A nanobody against a bacterial thioesterase domain

The target is a thioesterase domain-containing protein from Pseudomonadota, and the sequence used here may be just one domain of it. The site lies mostly on a set of strands and the loops beside them, where hydrophobic side chains are interspersed with charged ones.

Target sequence: MTGDTSPQTLIQTLGQHRLVLMEGGRAVIEYMAGMHMCHSGGVVQGGFVTGWIDAAMAHAVMSSAGRDVAPMSLDVKVSFFAPARPGLVVAEGWIEKGGKSTCFTEGVLRDGQGNVLAKASSTIRLIPLAKVEAGSRAALA

Starting nanobody (VHH): QVQLQESGGGLVQAGGSLRLSCAASGSISSTYLMGWYRQAPGKQREFVAISFGSTQYTAGSVKGRFTISRDNAKNTVYLQMNSLEPEDTAVYYCNVRRGYDSYWGQGTQVTVSA

Here is the predicted structure of the unmutated complex.
Amino acid sequence: MTGDTSPQTLIQTLGQHRLVLMEGGRAVIEYMAGMHMCHSGGVVQGGFVTGWIDAAMAHAVMSSAGRDVAPMSLDVKVSFFAPARPGLVVAEGWIEKGGKSTCFTEGVLRDGQGNVLAKASSTIRLIPLAKVEAGSRAALA
Amino acid sequence: QVQLQESGGGLVQAGGSLRLSCAASGSISSTYLMGWYRQAPGKQREFVAISFGSTQYTAGSVKGRFTISRDNAKNTVYLQMNSLEPEDTAVYYCNVRRGYDSYWGQGTQVTVSA
């Protein structure tokens, strides 16, 4: 049964607008930053900035990973250069160095004018999807 | 360094068409994203279209009217703009980027009269 009782979905809360590119170890995701993401003074909290770039880096891995694996971020480091504000922001992630079970990724967040707001890096482990699915079934049993 | 030269802008009546070109000088590989942004008077610059590999993506506001294409041999990206509306009036900027490298053209004016 479906109803209209949910105040927001994860996508609405994160402000995800559209997935522009997911190909060749690279991803671009547009987000619409809203006021609900901001501290007083209209500056987006760093956690949203981190979430946006982290998502882009993970999508970059998924763009080139086989369908039999799932990415798991082991770390994310973000350097904040300028405040993010309500409006369009664009997250880009890419594989800097890929390996069999581990990918090293980089990412950047830009505003709608193309100015760099933040840069990130992440180490992403590739986990066999069969192990993930088997573990999920065991947990549910 | 990469230098970008836009061309094809101008004045056109509503319903008309224009084709923008952006030629990149210097060494641009197929691993660079090439695309178009625009900025109307009093507004923030906004995304229009991007081309990378097999991906050609256009913003919803221009979907079905604008088409991006790319000729990697010429290091050139094109924006075909059909069914132009006065709201499409803006300076159109070419952007070429790869990771942290990002290059912008000088912009070309597109004016759509009623």
């Amino acid at each position: 049964m479906t109803g209209d009782t949910s105040p927001q979905t994860l996508i609405q809360t994160l402000g995800q607008h559209r997935l522009v590119l997911m190909e060749g170890g690279r991803a671009v995701i547009e987000y619409m930053a809203g006021m609900h993401m901001c501290h007083s003074g209209g500056v987006v909290q760093g956690g949203f900035v981190t979430g946006w770039i982290d998502a882009a880096m993970a999508h970059a891995v998924m763009s080139s990973a086989g369908r039999d694996v799932a990415p798991m971020s082991l770390d994310v480091k973000v350097s904040f250069f300028a405040p993010a504000r309500p409006g369009l922001v664009v997250a880009e992630g890419w594989i800097e160095k890929g390996g069999k079970s581990t990918c090293f990724t980089e990412g950047v967040l830009r505003d709608g004018q193309g100015n760099v707001l933040a840069k990130a890096s992440s180490t992403i482990r590739l986990i066999p999807l069969a192990k993930v699915e088997a573990g999920s079934r065991a947990a549910l049993a | 360094q990469v230098q970008l030269q836009e061309s094809g802008g101008g004045l056109v009546q509503a319903g008309g068409s224009l084709r923008l070109s952006c030629a990149a000088s210097g060494s641009i590989s197929s691993t660079y994203l090439m695309g178009w942004y625009r900025q109307a008077p009093g507004k923030q610059r906004e995304f229009v279209a991007i081309s990378f590999g097999s991906t050609q993506y256009t913003a919803g506001s221009v979907k079905g009217r604008f088409t991006i294409s790319r000729d990697n041999a010429k290091n050139t990206v094109y924006l075909q703009m059909n069914s132009l509306e006065p709201e499409d009036t803006a300076v159109y900027y070419c952007n070429v980027r790869r990771g942290y490298d990002s290059y912008w053209g000088q912009g070309t004016q597109v004016t759509v009269s009623a």

Residues are numbered sequentially along each chain, without an antibody numbering scheme. All structures and outcomes here are computed rather than measured, with each effect judged by comparing the scores of predicted interfaces. Substitutions are always in the binder, and each variant is made from and compared with the template, meaning the best design so far.

In the starting model, the binder's CDR2 lies over the target's Arg18, Val20, Leu21 and Glu23, with Leu33 of CDR1 alongside on the target's Leu21 and Arg26. CDR3 reaches the target's Glu92, Arg110 and the surface around Trp94. In the binder's framework, Arg45 and Phe47 rest on the target's Gln113 and Val20, respectively.

The first variant, T55K+G99Q, is far inferior to the template by the score. In the template, the binder's Thr55 packs on the target's Leu21 and hydrogen bonds to its Glu23 through both backbone and side chain, while Gly99 makes a backbone hydrogen bond to the target's Arg110. The variant has no reliable pose, so its contacts cannot be read. Lysine may be too long to reproduce threonine's close fit, and glutamine adds bulk where there was no side chain, but either could be responsible.

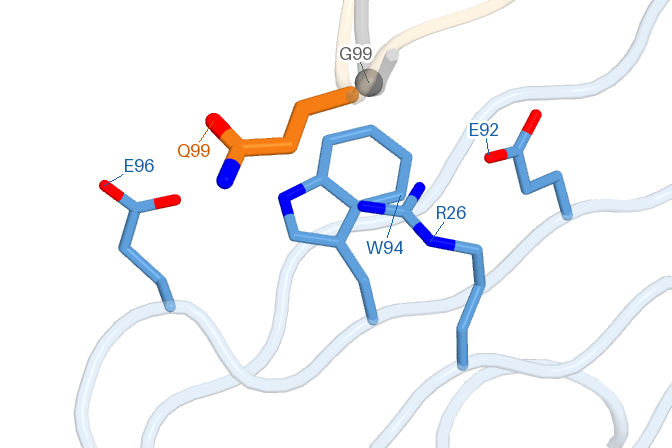
G99Q laid onto the earlier design's pose near the target's Arg26, Glu92, Trp94 and Glu96, with the old side chain gray, the new one orange and target residues blue. Throughout, dashed lines are the polar contacts of just the one model drawn; the discussion ignores those that don't recur across predictions.

F52K+Y57V also scores as far inferior, and the model cannot place it with confidence. Two CDR2 aromatics go at once: Phe52, which lies on the target's Leu21, Glu23 and Arg26, and Tyr57, which packs on its Arg18 and Val20 and hydrogen bonds to Arg18. Rings suit such surfaces because they can cover both hydrophobic residues and the aliphatic stems of charged ones. Lysine and valine probably cover much less.

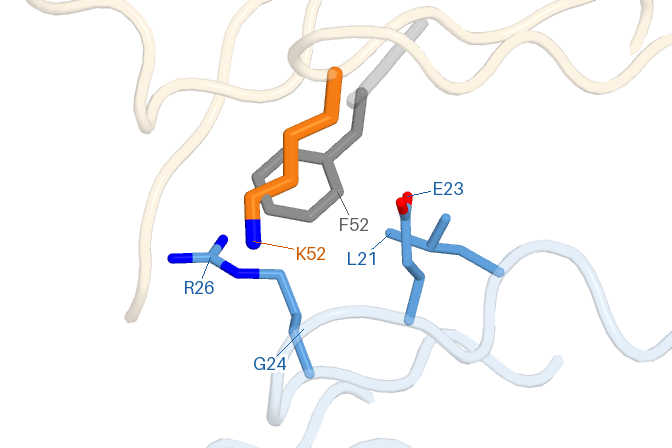
F52K beside the target's Leu21, Glu23, Gly24 and Arg26.

With F52N+Y57F, the result is again far inferior by the score, with no dependable pose. Phenylalanine keeps the ring at binder position 57, though not the hydroxyl that can bond to the target's Arg18. Asparagine at 52 is the more drastic change, putting a small polar amide against the target's Leu21. I suspect that loss of packing, although the pair does not separate the two effects.

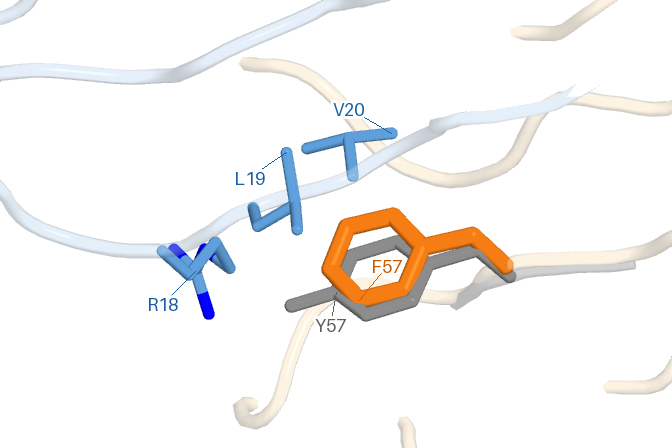
Y57F laid onto the earlier design's pose, with the target's Arg18, Leu19 and Val20.

The score rates L33W+Y57E far inferior to the template. The binder's Leu33 normally sits against the target's Leu21 and Arg26, where an indole may be too large. Glutamate at 57 could in principle pair with the target's Arg18, but it gives up the ring that covers Val20. No convincing complex emerges to test either idea.

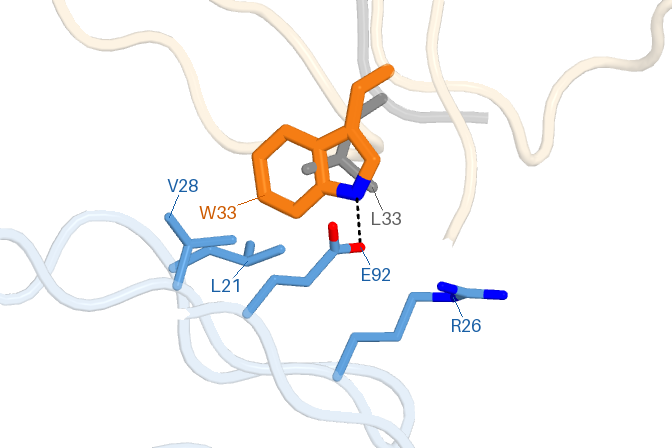
L33W among the target's Leu21, Arg26, Val28 and Glu92.

G53M+T55Y is likewise far inferior by the score, and its placement is uncertain. The binder's Gly53 only grazes the target's Glu23, so there is little direct contact to lose there. Tyrosine at 55, however, could hardly put its hydroxyl where threonine's meets that glutamate. Methionine might also alter the shape of the CDR2 turn.

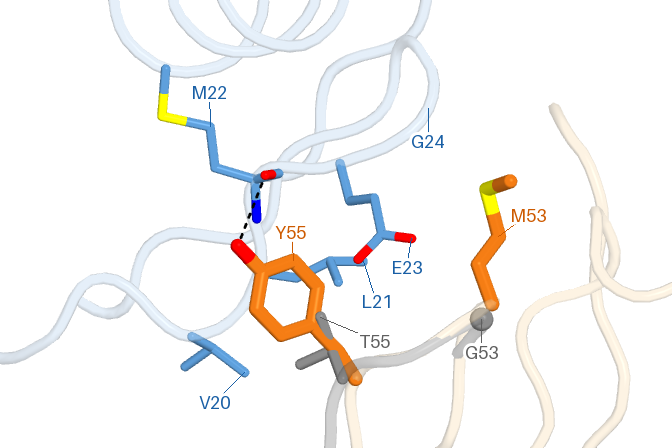
G53M+T55Y beside the target's stretch from Val20 to Gly24.

Y100M alone leaves the score essentially unchanged. The binder's Tyr100 packs on the target's Trp94, Val108 and Lys119 and hydrogen bonds to Glu106. Methionine keeps the contact with Lys119 but otherwise moves to the target's Phe81 and Val116, and framework Gln44 gains packing on the target's Gln113. It looks like an even exchange of one patch for another, and the starting design remains the template.

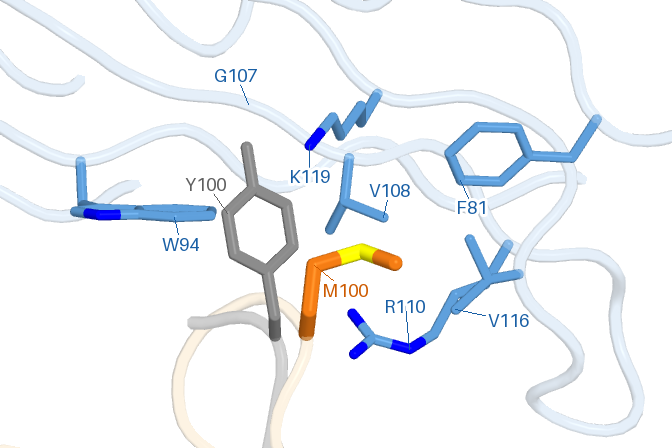
Y100M with surrounding target residues, including Phe81, Trp94, Val108, Val116 and Lys119.

G53R+S102Q is superior by the score. In CDR3, Ser102 only brushes the target's Arg110, whereas the longer glutamine reaches a hydrogen bond with the backbone of the target's Gly114. In CDR2, Arg53 makes only glancing contact with the target's Glu23 and Gly24, though its charge may suit the neighborhood of the glutamate. The new hydrogen bond is the more visible explanation, but neither substitution is tested alone. Both are carried into the new template.

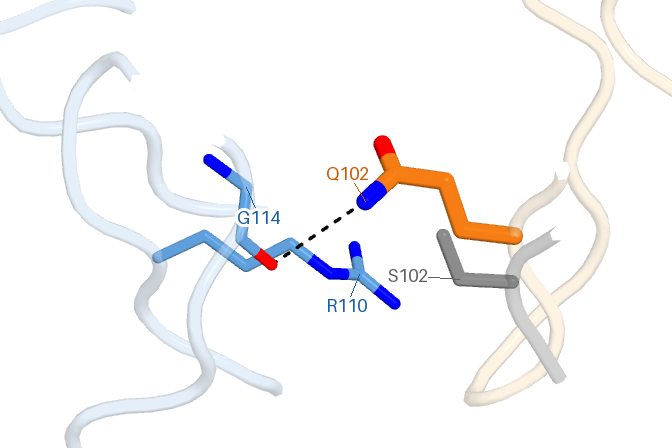
S102Q with the target's Arg110 and Gly114.

Against this template, F52Y+Y57G scores as inferior. The binder's Tyr52 still packs on the target's Leu21 and Arg26, and exchanges packing on Glu23 for a hydrogen bond to the backbone of Gly24. Gly57 loses the tyrosine's hold on the target's Arg18 and Val20 and makes no steady contact. Elsewhere, the binder's Arg53 packs on Glu23, the Thr58 backbone bonds to Arg18, and Tyr100 bonds to the backbone of the target's Gly107. These additions apparently do not make up for the missing ring at 57.

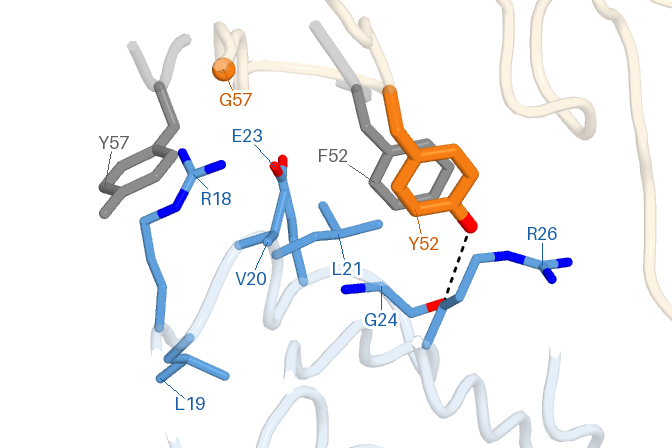
F52Y+Y57G with target residues including Arg18, Val20, Leu21, Gly24 and Arg26.

L33F+F52W comes out far inferior by the score. Where the template's Leu33 packs on the target's Leu21, phenylalanine also reaches Arg26, Val28 and Glu92, and Trp52 keeps the three packing partners of Phe52. The binder's Arg45 gains a hydrogen bond to the backbone of the target's Gln113, and Tyr57 gains one to Glu30. The one clear loss is the backbone hydrogen bond from the binder's Thr55 to the target's Glu23. Two enlarged side chains on the same patch may displace CDR2, but the contacts alone do not explain so large a drop.

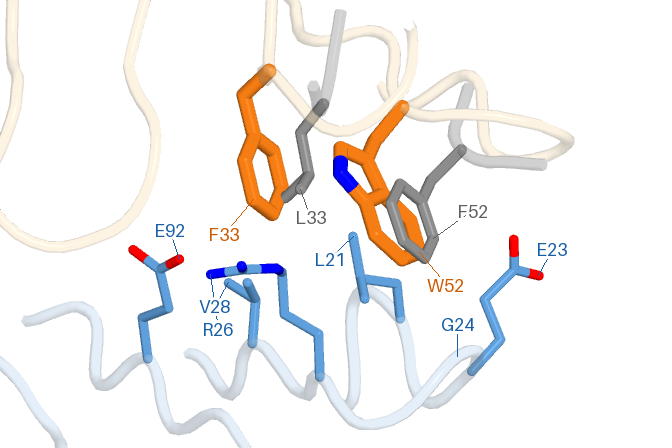
L33F+F52W with the target's Leu21, Glu23, Gly24, Arg26, Val28 and Glu92.

The single substitution G99I is far inferior by the score and leaves no credible pose. The binder's Gly99 bonds to the target's Arg110 through its backbone, which isoleucine could do in principle. The likely difficulty is that a branched side chain has no room here, or that CDR3 needs a backbone conformation that glycine adopts easily. This change alone could account for the behavior of T55K+G99Q as well.

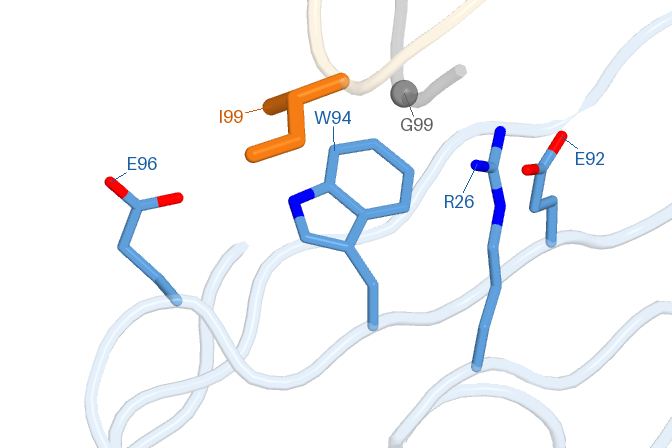
G99I near the target's Arg26, Glu92, Trp94 and Glu96.

F52K+G99R yields a far inferior score, again without a trustworthy complex. It removes the ring over the target's Leu21, Glu23 and Arg26 and replaces the glycine that bonds to its Arg110. Both new side chains are positive and could be repelled by those arginines, but lost packing and crowding are explanation enough.

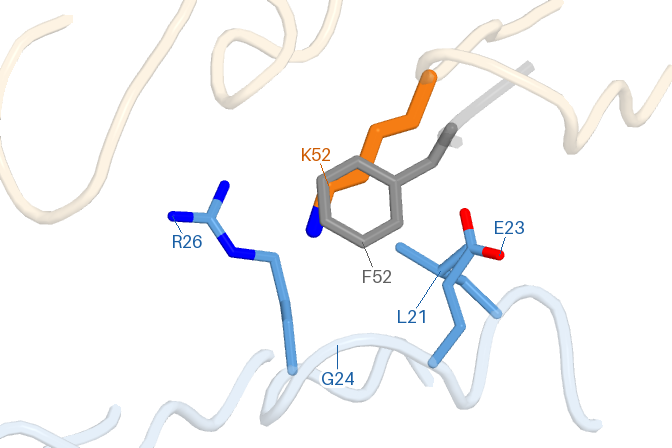
F52K with the target's Leu21, Glu23, Gly24 and Arg26.

F52W on its own proves superior by the score and becomes the template. The indole keeps the packing on the target's Leu21, Glu23 and Arg26 and adds a hydrogen bond to the Glu23 backbone, which phenylalanine cannot make. The binder's Thr31 backbone now bonds to the target's Arg26, and Arg45 to the backbone of the target's Gln113, while Tyr100 loses its packing on the target's Val108. Since L33F+F52W came from the same template, its large drop can now be traced to Phe33, at least when Trp52 is beside it.

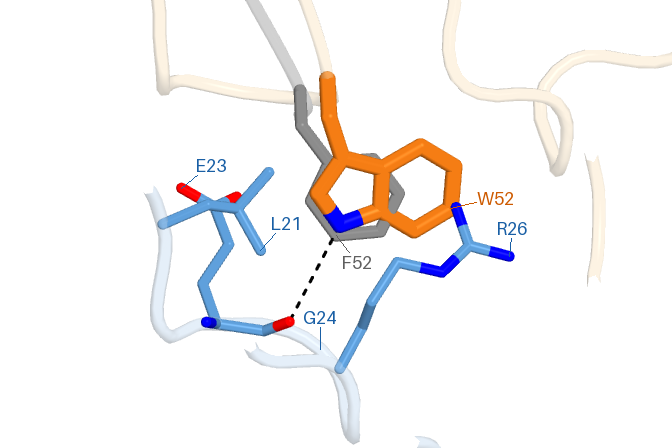
F52W against the target's Leu21, Glu23, Gly24 and Arg26.

For T55N+R97W, the score is far inferior and the pose unresolved. Asparagine can hydrogen bond, but its shape differs from that of Thr55, which fits against both the target's Leu21 and Glu23. In CDR3, Arg97 forms a salt bridge with the target's Glu92 and packs on Arg110 despite their like charge. Tryptophan would remove that repulsion, but it also removes the salt bridge and adds rigid bulk. Either substitution could be the cause.

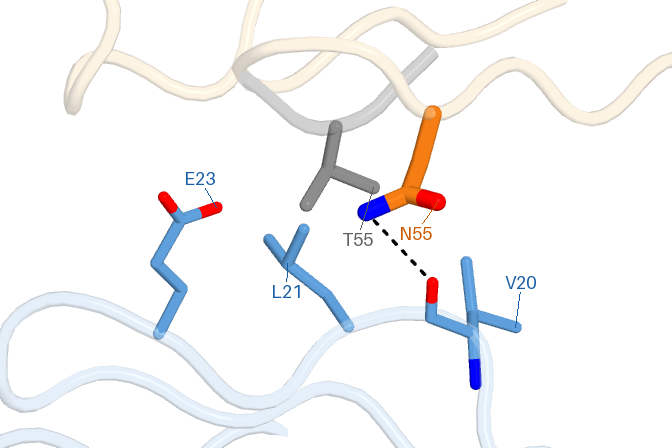
T55N with the target's Val20, Leu21 and Glu23.

W52Y+Y100M is superior to the template by the score, and both substitutions are kept. The binder's Tyr52 retains the packing on the target's Leu21, Glu23 and Arg26, although the indole's hydrogen bond disappears, as does the bond from Thr31 to Arg26. Tyr100 had been packing on the target's Trp94, Glu106 and Lys119, with hydrogen bonds to Glu106 and the Ala120 backbone. Met100 settles instead on the target's Phe81, Val108 and Val116, a wholly hydrophobic patch that suits a flexible nonpolar chain. That fit may outweigh the lost hydrogen bonds, but Y100M was neutral in the starting design, so the gain cannot be assigned to it alone.

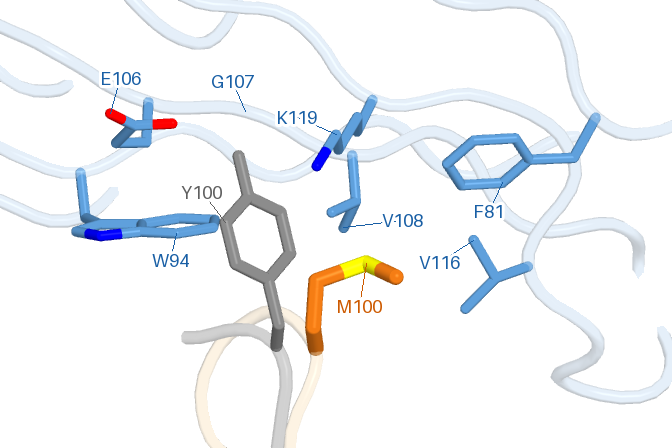
Y100M with target residues including Phe81, Trp94, Glu106, Val108 and Val116.

T31S+Q56R scores about level with the template and is not kept. Threonine and serine at CDR1 position 31 both just skim the target's Arg26, and neither glutamine nor arginine at CDR2 position 56 has a steady partner. The binder's Tyr52 and Tyr57 pick up hydrogen bonds to the target's Gly24 backbone and Arg18, respectively, without evident benefit.

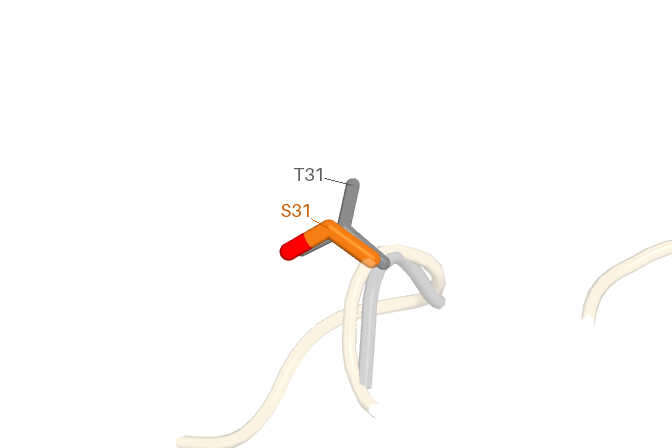
T31S, with no target residue near enough to be drawn.

S54G is inferior by the score. The binder's Ser54 holds the target's Glu23 through both its backbone and its hydroxyl, and glycine keeps only the backbone bond. Neighboring Arg53 also loses its packing on Glu23. The same two tyrosine hydrogen bonds appear as in the previous variant, but they do not compensate. The serine hydroxyl probably helps secure the turn around the carboxylate, and glycine may loosen the turn as well.

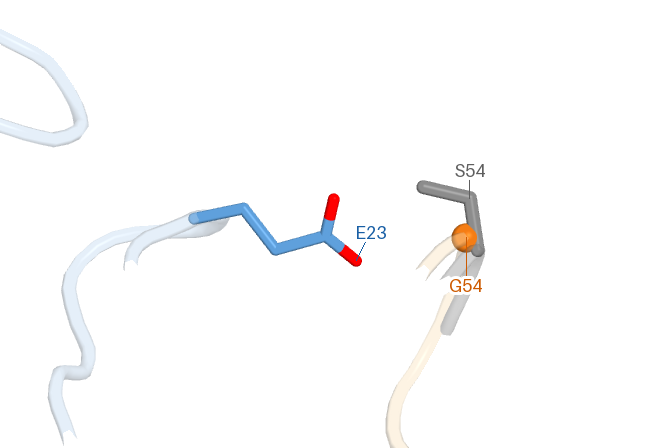
S54G beside the target's Glu23.

T31S+I50V makes no appreciable difference to the score, so the template stands. Position 31 again only skims the target's Arg26, and in CDR2 both Ile50 and Val50 have only marginal contact with the target's Val20. The binder's Leu33 shifts its packing from the target's Arg26 to Leu21. Trimming these peripheral side chains seems to cost little.

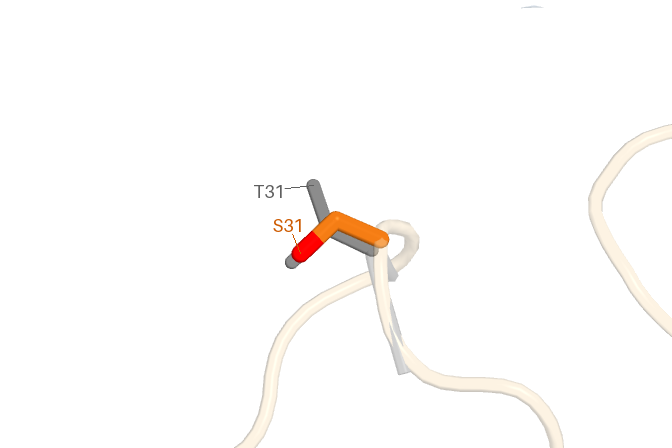
T31S, shown without target residues because none lies close enough.

The best design overall is the one produced by W52Y+Y100M, which differs from the start by F52Y+G53R+Y100M+S102Q. It is far superior to the start by the score, and its interface is predicted with confidence. In this model, the binder's Gln102 hydrogen bonds to both the target's Arg110 and the Gly114 backbone, while framework Tyr37, Gln44 and Arg45 gather around the target's Gln113.

Final sequence: QVQLQESGGGLVQAGGSLRLSCAASGSISSTYLMGWYRQAPGKQREFVAISYRSTQYTAGSVKGRFTISRDNAKNTVYLQMNSLEPEDTAVYYCNVRRGMDQYWGQGTQVTVSA

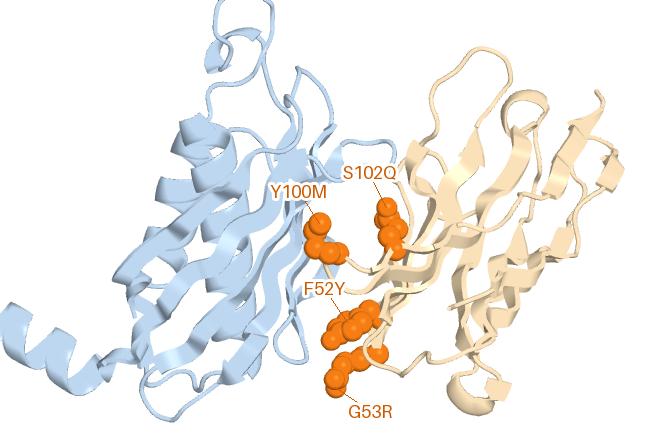
The whole final complex, with the target pale blue, the binder pale orange and the side chains that differ from the start as orange spheres.

For this target, the predictions favor a CDR2 that covers the exposed strand with rings and holds Glu23 with small hydroxyl side chains. That means an aromatic at binder position 52 over the target's Leu21, Glu23 and Arg26, with tyrosine in the best design, together with Ser54, Thr55 and a tyrosine at 57 over the target's Arg18 and Val20. In CDR3 they favor Gly99 next to the target's Arg110, Arg97 paired with its Glu92, and a side chain at 100 that packs on nearby hydrophobic residues, as methionine does on Phe81, Val108 and Val116. Gln102, which reaches the target's Gly114 backbone, is favored together with Arg53. The case for Ser54 and Gly99 rests on single substitutions, whereas Thr55, Tyr57 and Arg97 were changed only in pairs.

The predictions argue against adding a side chain at binder position 99, removing the hydroxyl at 54, giving up the rings at 52 or 57, or enlarging Leu33 to an aromatic. Positions 31, 50 and 56 tolerate the changes tried. Extra contacts are a poor guide on their own, since several variants gain hydrogen bonds and still score lower when the fit of CDR2 is disturbed.